# Design review: a nanobody against the toxin RelE

The target is the addiction module toxin RelE from Actinoplanes, or possibly one domain of it.

Target sequence: MRLNSGVTRMNKQPDPTPATWTIEVCKTRAGREPFTTFLSSLNPYQRAIAATAIRTVLATRGHAVCETEWGKPLGKGLYEFRVRRTLAAICSEAGIEPPSGIPGGGRVLLRVFFVAYGDRIVLLLGGYNKGRDPSRFRQLREIRRARSILREFRRDQ

Starting nanobody (VHH): QVQLQESGGGLVQAGGSLRLSCAASGNITINDEMGWYRQAPGKEREFVAGIDWPGFARYADSVKGRFTISRDNAKNTVYLQMNSLKPEDTAVYYCAVRRSRSWTSPDYSIYWGQGTQVTVSS

Predicted structure:
Amino acid sequence: MRLNSGVTRMNKQPDPTPATWTIEVCKTRAGREPFTTFLSSLNPYQRAIAATAIRTVLATRGHAVCETEWGKPLGKGLYEFRVRRTLAAICSEAGIEPPSGIPGGGRVLLRVFFVAYGDRIVLLLGGYNKGRDPSRFRQLREIRRARSILREFRRDQ
Amino acid sequence: QVQLQESGGGLVQAGGSLRLSCAASGNITINDEMGWYRQAPGKEREFVAGIDWPGFARYADSVKGRFTISRDNAKNTVYLQMNSLKPEDTAVYYCAVRRSRSWTSPDYSIYWGQGTQVTVSS
């Protein structure tokens, strides 16, 4: 017999100084989430770097990251978010304290593919660890994969 | 919806340890933070520890260094290792899932478990 369990909903209005993009994770027609699969393939330090960079830099700037070394337009609305920092550097740039208890250090080279749509929404399409596989073949394959996911997303809109 | 089942509560002497577990039934997504709250008699429910899908843990000041939260995404299960327990830790401990609309949205709903009693005797 199940005792009462409740749902409490909270809606806290954030302090409105900079515009903030909503970060969404693409789910394919087959029910897969390529970005979640990518994030699962990372070790804890790499996951922390990716999540922090997305939640601070990408969520603040959206596709404007492409005005800096953080991003590159790939054409036809596809963008690449480029993470090339230590965790400490990302936190310093964002003005936040680094999360404690995350082992490891150093710089990583991660690529995250996204599209911008709607009212300031970033849709994460996937990513890969360029530091582990820097080949142009892998890069082209991952871009091709991201374009396929984007085509499916647009077809379903 | 999400249903939560806690286990591992009980009676322990001060200085002792307990490990709480919470299994979630239903879909847990990347947008979900799993965690623990507690409520002593006559007091408001208070945050204890939380861990998001990527693995970022956060703790109330009163438990930092003594409690460790961990998460098994494959089993939709969260654990709270409680060490160096004090009589002040006596409370009903509630598993919670904080579900956001998007990965960075400030809006959320909290789903609560039934609670498990932790009693720390002198």
């Amino acid at each position: 017999m199940r005792l009462n369990s409740g749902v409490t909903r909270m809606n806290k209005q954030p302090d409105p100084t900079p515009a903030t993009w909503t970060i969404e994770v693409c789910k394919t027609r087959a029910g897969r989430e390529p970005f979640t699969t990518f994030l699962s393939s990372l070790n804890p330090y790499q996951r922390a770097i990716a999540a922090t960079a997305i939640r601070t830099v990408l969520a603040t700037r959206g596709h404007a990251v492409c005005e800096t070394e953080w991003g590159k337009p790939l054409g036809k609305g596809l963008y690449e978010f480029r993470v090339r920092r230590t965790l400490a550097a990302i936190c310093s740039e964002a003005g936040i304290e680094p999360p404690s208890g995350i082992p490891g250090g150093g710089r990583v080279l991660l690529r995250v593919f996204f599209v911008a749509y709607g009212d300031r929404i970033v849709l994460l399409l996937g990513g890969y660890n360029k530091g582990r596989d820097p080949s142009r073949f892998r890069q082209l394959r991952e871009i091709r994969r991201a374009r396929s996911i984007l085509r499916e997303f647009r077809r379903d809109q | 919806q999400v249903q939560l089942q806690e286990s591992g509560g009980g009676l322990v002497q001060a200085g002792g340890s307990l490990r709480l577990s919470c299994a979630a039934s239903g879909n847990i997504t990347i947008n979900d933070e799993m965690g623990w709250y507690r409520q002593a008699p006559g007091k408001e429910r208070e945050f204890v520890a939380g861990i998001d899908w990527p693995g970022f843990a956060r703790y109330a000041d009163s438990v930092k260094g003594r409690f460790t939260i961990s998460r098994d995404n494959a089993k939709n299960t969260v654990y709270l290792q409680m060490n160096s327990l004090k009589p002040e830790d006596t409370a009903v401990y509630y598993c919670a899932v904080r579900r956001s609309r998007s990965w960075t949205s400030p809006d959320y709903s909290i789903y609560w478990g039934q609670g498990t009693q932790v009693t720390v005797s002198s």

The site spans a target strand around I23 and V25, helical residues including F35, L39, A51 and R55, the N-terminal loop and a loop around P99. However plausible, all structures and binding effects described here are computed rather than measured. Numbering is sequential along each chain, not by an antibody scheme. Every mutation is in the nanobody and is made on the parent, the best design so far.

## 1. T104N and P106R

In CDR3, T104 rests against target I23 and hydrogen-bonds to its backbone, while P106 has no lasting contact. The double mutant is a better predicted binder and becomes the parent.

N104 keeps those interactions and adds a hydrogen bond to the backbone of target W21. R106 only grazes target N11, Q13 and P14. The longer reach of the amide may help, but this round cannot separate the mutations.

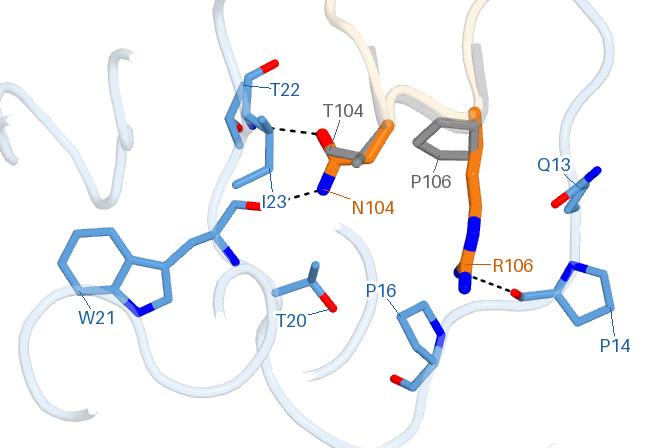
T104N and P106R near target P14, W21 and I23, with old side chains gray, new ones orange and target residues blue. In every panel, a dashed line is a polar contact in that particular model; a bond that most other predictions lack is treated as absent in the text.

## 2. F56I

F56 in CDR2 lies against target A48, A51 and P99. Isoleucine here is predicted to stabilize the complex and is carried forward.

I56 retains A48 and P99 but gives up A51. The backbone of binder P54 gains a hydrogen bond to target R47, and binder N104 now meets target R55. A smaller hydrophobic group may let CDR2 settle better against the helix.

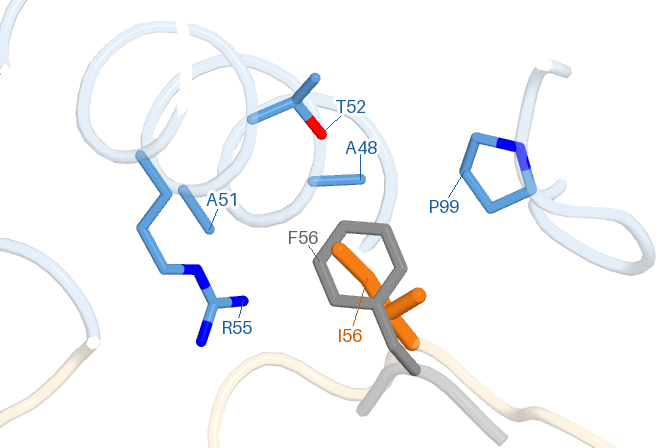
F56I with target A48, A51 and P99.

## 3. W103F

W103 in CDR3 pairs backbone to backbone with target I23, and its ring sits among I23, F35, L39, A51, I54, R55 and L124. Phenylalanine gives a better predicted binder, which becomes the parent.

F103 preserves all of this except L124, adds target V25 and forms a hydrogen bond from its backbone to R55. Binder R106 now engages target W21 and T22, while binder N104 leaves R55. The smaller ring probably fits this largely hydrophobic pocket more comfortably.

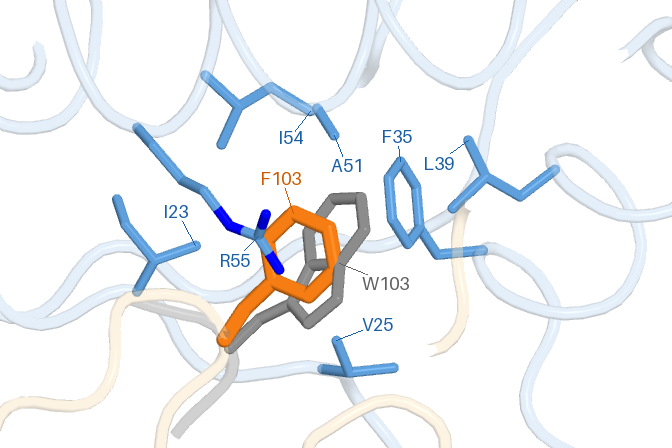
W103F among target I23, V25, F35 and R55, with the old binder laid onto the new pose.

## 4. Y59N and D107I

Y59 in CDR2 brushes target S100, and D107 in CDR3 skims target K12, Q13 and P14. Predicted binding is about the same with both mutations, so the parent stays.

N59 has no persistent partner, and I107 only grazes target R9 and M10. Binder F103 loses target L39, and binder R106 loses target W21 and T22. Both mutated positions seem too peripheral to matter much.

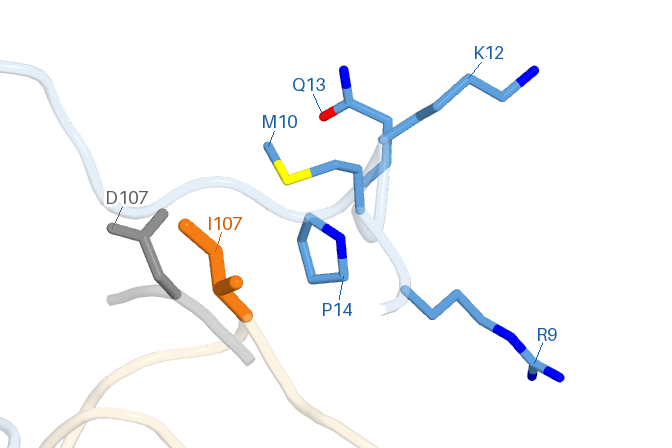
D107I beside target R9, M10, K12, Q13 and P14.

## 5. I110W

I110 in CDR3 leans on target M10. Tryptophan leaves the predicted stability of the complex essentially unchanged and is not kept.

W110 finds no stable contact, and the pose shifts, with the same losses at binder F103 and R106 as in round 4. The M10 contact appears dispensable.

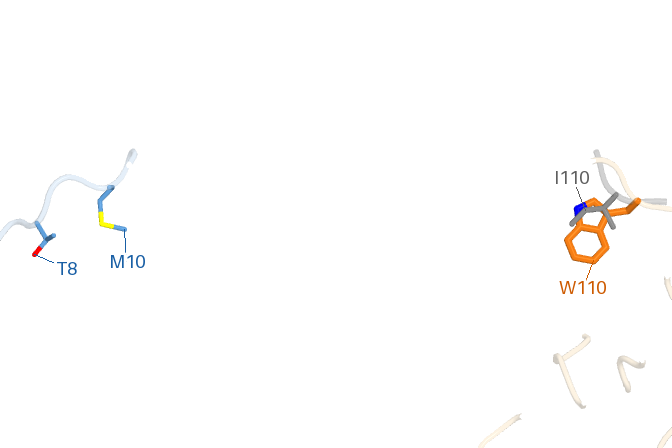
I110W near target T8 and M10.

## 6. F103Q

F103 fills the pocket between the target's strand and helices, with its backbone bonded to I23 and R55. The glutamine variant is a far poorer predicted binder and is dropped.

No reliable pose emerges, so new contacts cannot be assigned. Since tryptophan and phenylalanine are both accommodated, the likely problem is a polar amide where the pocket favors a hydrophobic ring.

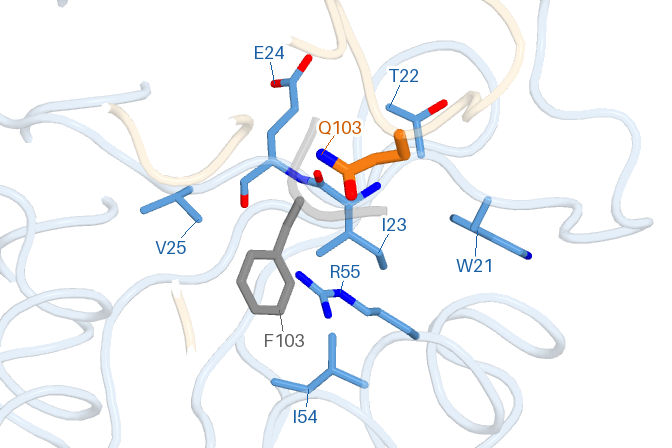
F103Q near target I23, V25, I54 and R55, with the variant laid onto the parent's pose.

## 7. N104T

This mutation restores the starting threonine where N104 touches target I23 and hydrogen-bonds to the backbones of W21 and I23. The reversion is predicted to destabilize the complex greatly, so asparagine stays.

T104 holds I23 and touches target R55 but lacks the W21 bond, and binder F103 loses target V25, F35 and L39. A new salt bridge from binder D107 to target R9 does not compensate. Asparagine may anchor the loop so that the neighboring ring seats properly.

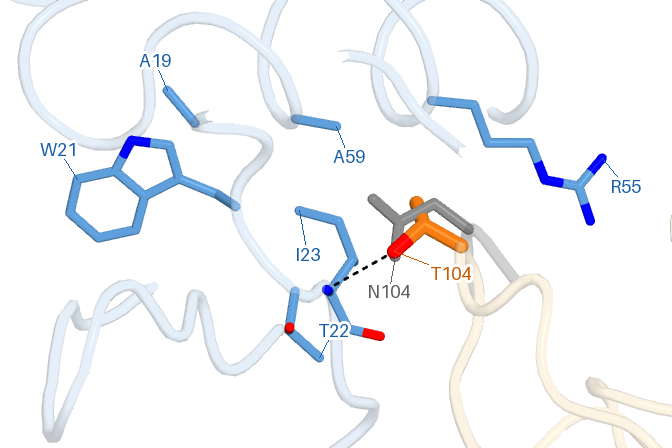
N104T with target W21, I23 and R55.

## 8. N31R

N31 in CDR1 makes only glancing contact with target V25. With arginine, the design is a poorer predicted binder, and the parent is retained.

R31 forms a salt bridge with target E33, but binder F103 loses V25 and binder R106 loses target W21 and T22. Those R106 losses are tolerated in rounds 4 and 5, so disturbed packing around V25 is the likelier cost.

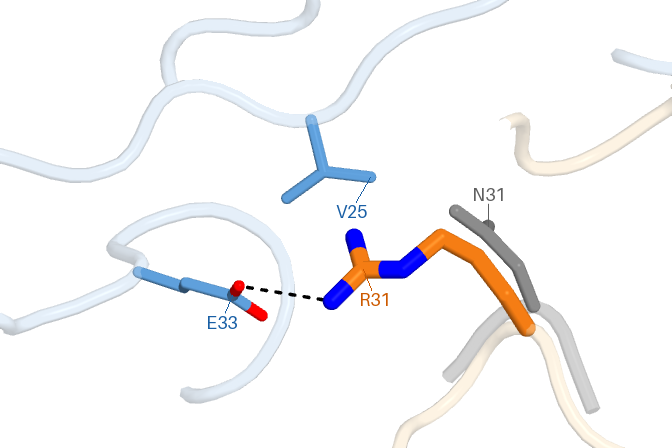
N31R beside target V25 and E33.

## 9. W53T

W53 in CDR2 covers target T36, L39 and S40. Threonine makes little difference to predicted binding, and the parent keeps tryptophan.

T53 has no consistent contact, and binder I30 loses target F35. Despite its size, the tryptophan seems to contribute little, perhaps because it lies at the pocket's rim.

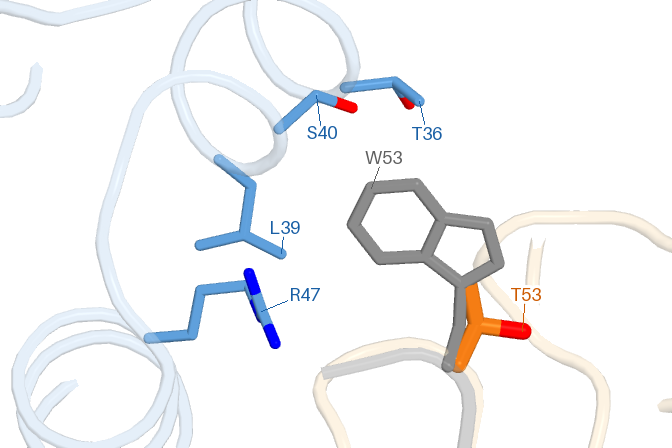
W53T near target T36, L39 and S40.

## 10. G55L

G55 in CDR2 just reaches target I102. Leucine is predicted to destabilize the complex and is set aside.

L55 merely brushes target R47. The hydrogen bonds from binder P54 to R47 and from binder R106 to target W21 disappear. Glycine may permit a turn that positions the P54 backbone and that leucine adopts less readily.

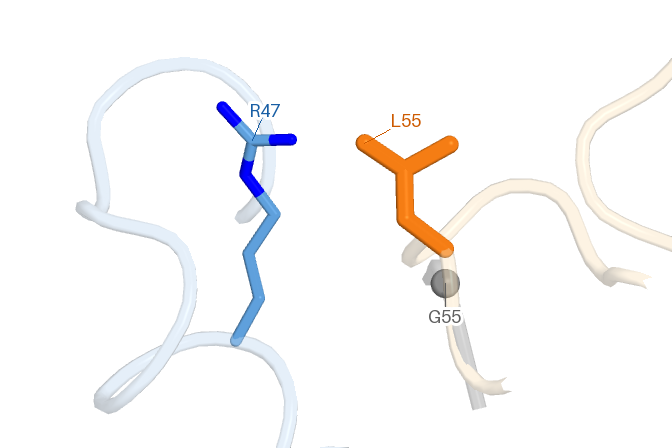
G55L beside target R47.

## 11. Y111Q

Y111 in CDR3 rests on target V7. The glutamine variant is neither a better nor a poorer predicted binder, so the parent stands.

Q111 lightly touches target N4, G6 and V7. Binder I30 gains target L39, while binder R106 loses its bond to target W21. As in round 5, side-chain packing against the target's N-terminal loop seems to count for little.

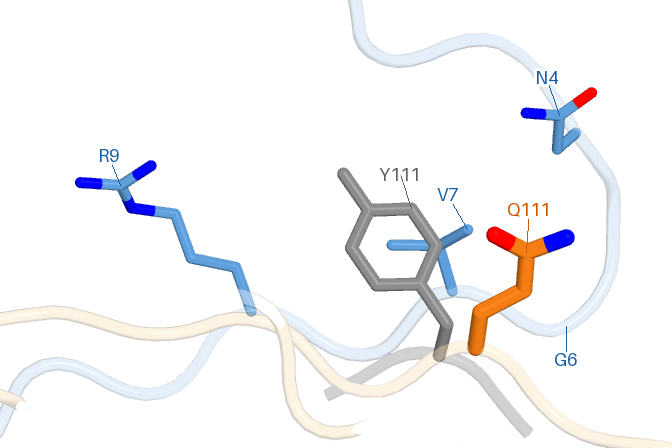
Y111Q with target N4, G6 and V7.

## 12. D52Q and I56M

In CDR2, D52 forms a salt bridge with target R55, and I56 sits against target A48 and P99. Together the mutations yield a far poorer predicted binder, and neither is kept.

The pose shifts. Q52 lies against R55 without a charge pair, M56 moves to target R55 and I96, and binder I30 leaves target V25, F35 and T36. Losing the salt bridge is a plausible cause, but the methionine's share cannot be separated.

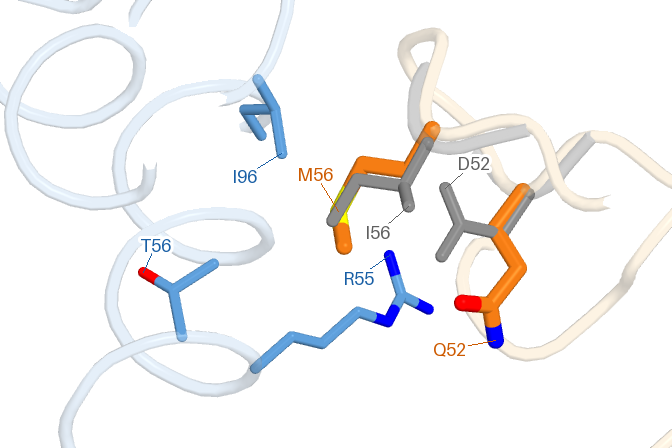
D52Q and I56M near target R55, T56 and I96, with the old binder laid onto the new pose.

## 13. P54Y

P54 in CDR2 nestles against target A51, and its backbone hydrogen-bonds to target R47. Tyrosine is predicted to destabilize the complex severely, so proline remains.

The variant cannot be placed with confidence, leaving no contacts to explain the result. Tyrosine may be too bulky beside the helix, or the loop may depend on proline's rigidity.

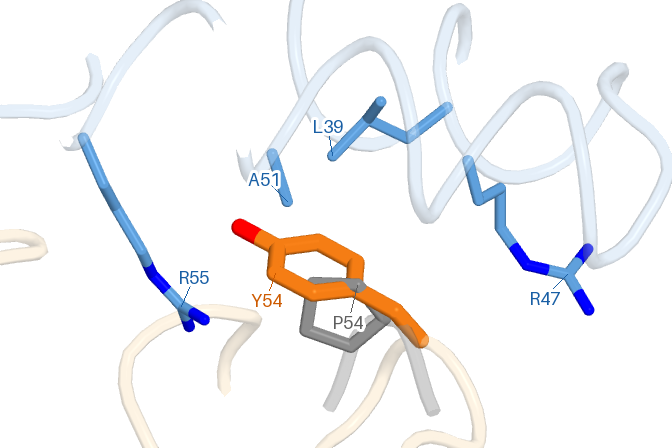
P54Y with target L39, R47, A51 and R55.

## 14. F103R and N104G

F103 occupies the hydrophobic pocket, while N104 bonds to the target backbone at W21 and I23. Replacing both produces a much poorer predicted binder, which is discarded.

There is no trustworthy pose. Arginine would bring charge into a nonpolar pocket beside target R55, and glycine would remove the amide's hydrogen bonds. Given rounds 6 and 7, either could be responsible.

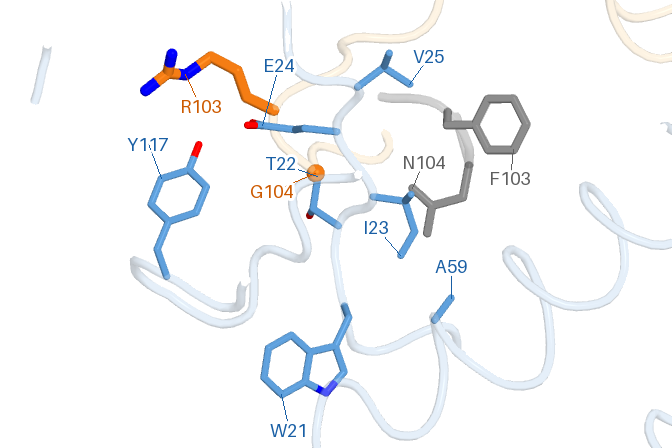
F103R and N104G near target W21, I23 and V25, with the variant laid onto the parent's pose.

## 15. R106P

R106 hydrogen-bonds to the backbone of target W21 and lies against T22. Restoring the starting proline leaves predicted binding about level, and the parent is unchanged.

P106 makes no sustained contact, and binder F103 loses target L39. Read alongside round 7, this suggests that asparagine supplies the gain in round 1, although both reversions are made on a later parent.

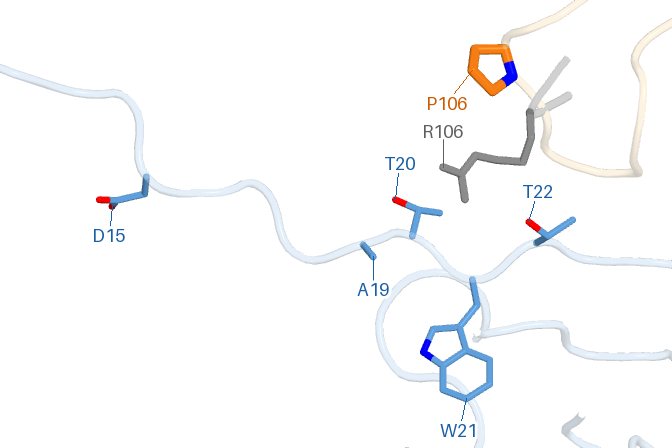
R106P near target T20, W21 and T22.

## The resulting design

The best design is the one from round 3, carrying F56I, W103F, T104N and P106R. It is a far better predicted binder than the starting nanobody, and its interface is modelled with confidence.

Final sequence: QVQLQESGGGLVQAGGSLRLSCAASGNITINDEMGWYRQAPGKEREFVAGIDWPGIARYADSVKGRFTISRDNAKNTVYLQMNSLKPEDTAVYYCAVRRSRSFNSRDYSIYWGQGTQVTVSS

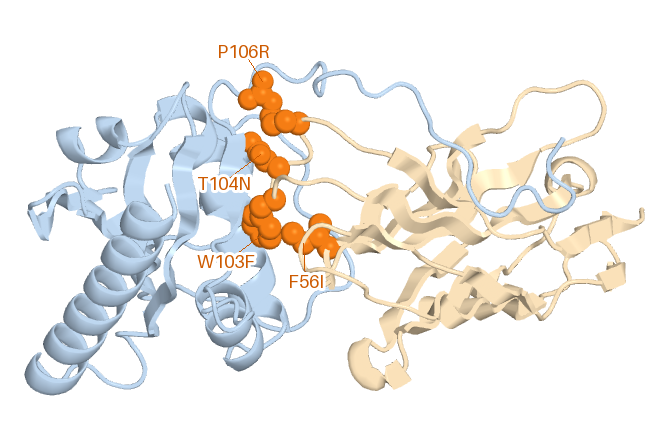
The final complex, with the target pale blue, the binder pale orange and side chains that differ from the start as orange spheres.

## What this target wants

The predictions favor a CDR3 anchored along the target strand at I23. Binder position 103 calls for an aromatic ring in the adjoining pocket, with phenylalanine preferred to tryptophan. At 104 they favor asparagine, whose amide reaches the target backbone at W21 and I23.

In CDR2, they favor a compact turn against the helix, with proline at 54, glycine at 55 and isoleucine over phenylalanine at 56. Aspartate at 52, opposite target R55, looks worth keeping, although it is never changed alone. Binder positions 53, 59, 106, 107, 110 and 111 tolerate the substitutions tried, without predicted benefit.

The predictions argue against polar or charged residues at binder position 103, threonine at 104, and bulk at 54 or 55. They also disfavor arginine at 31, where a new salt bridge comes at the apparent expense of packing in the pocket.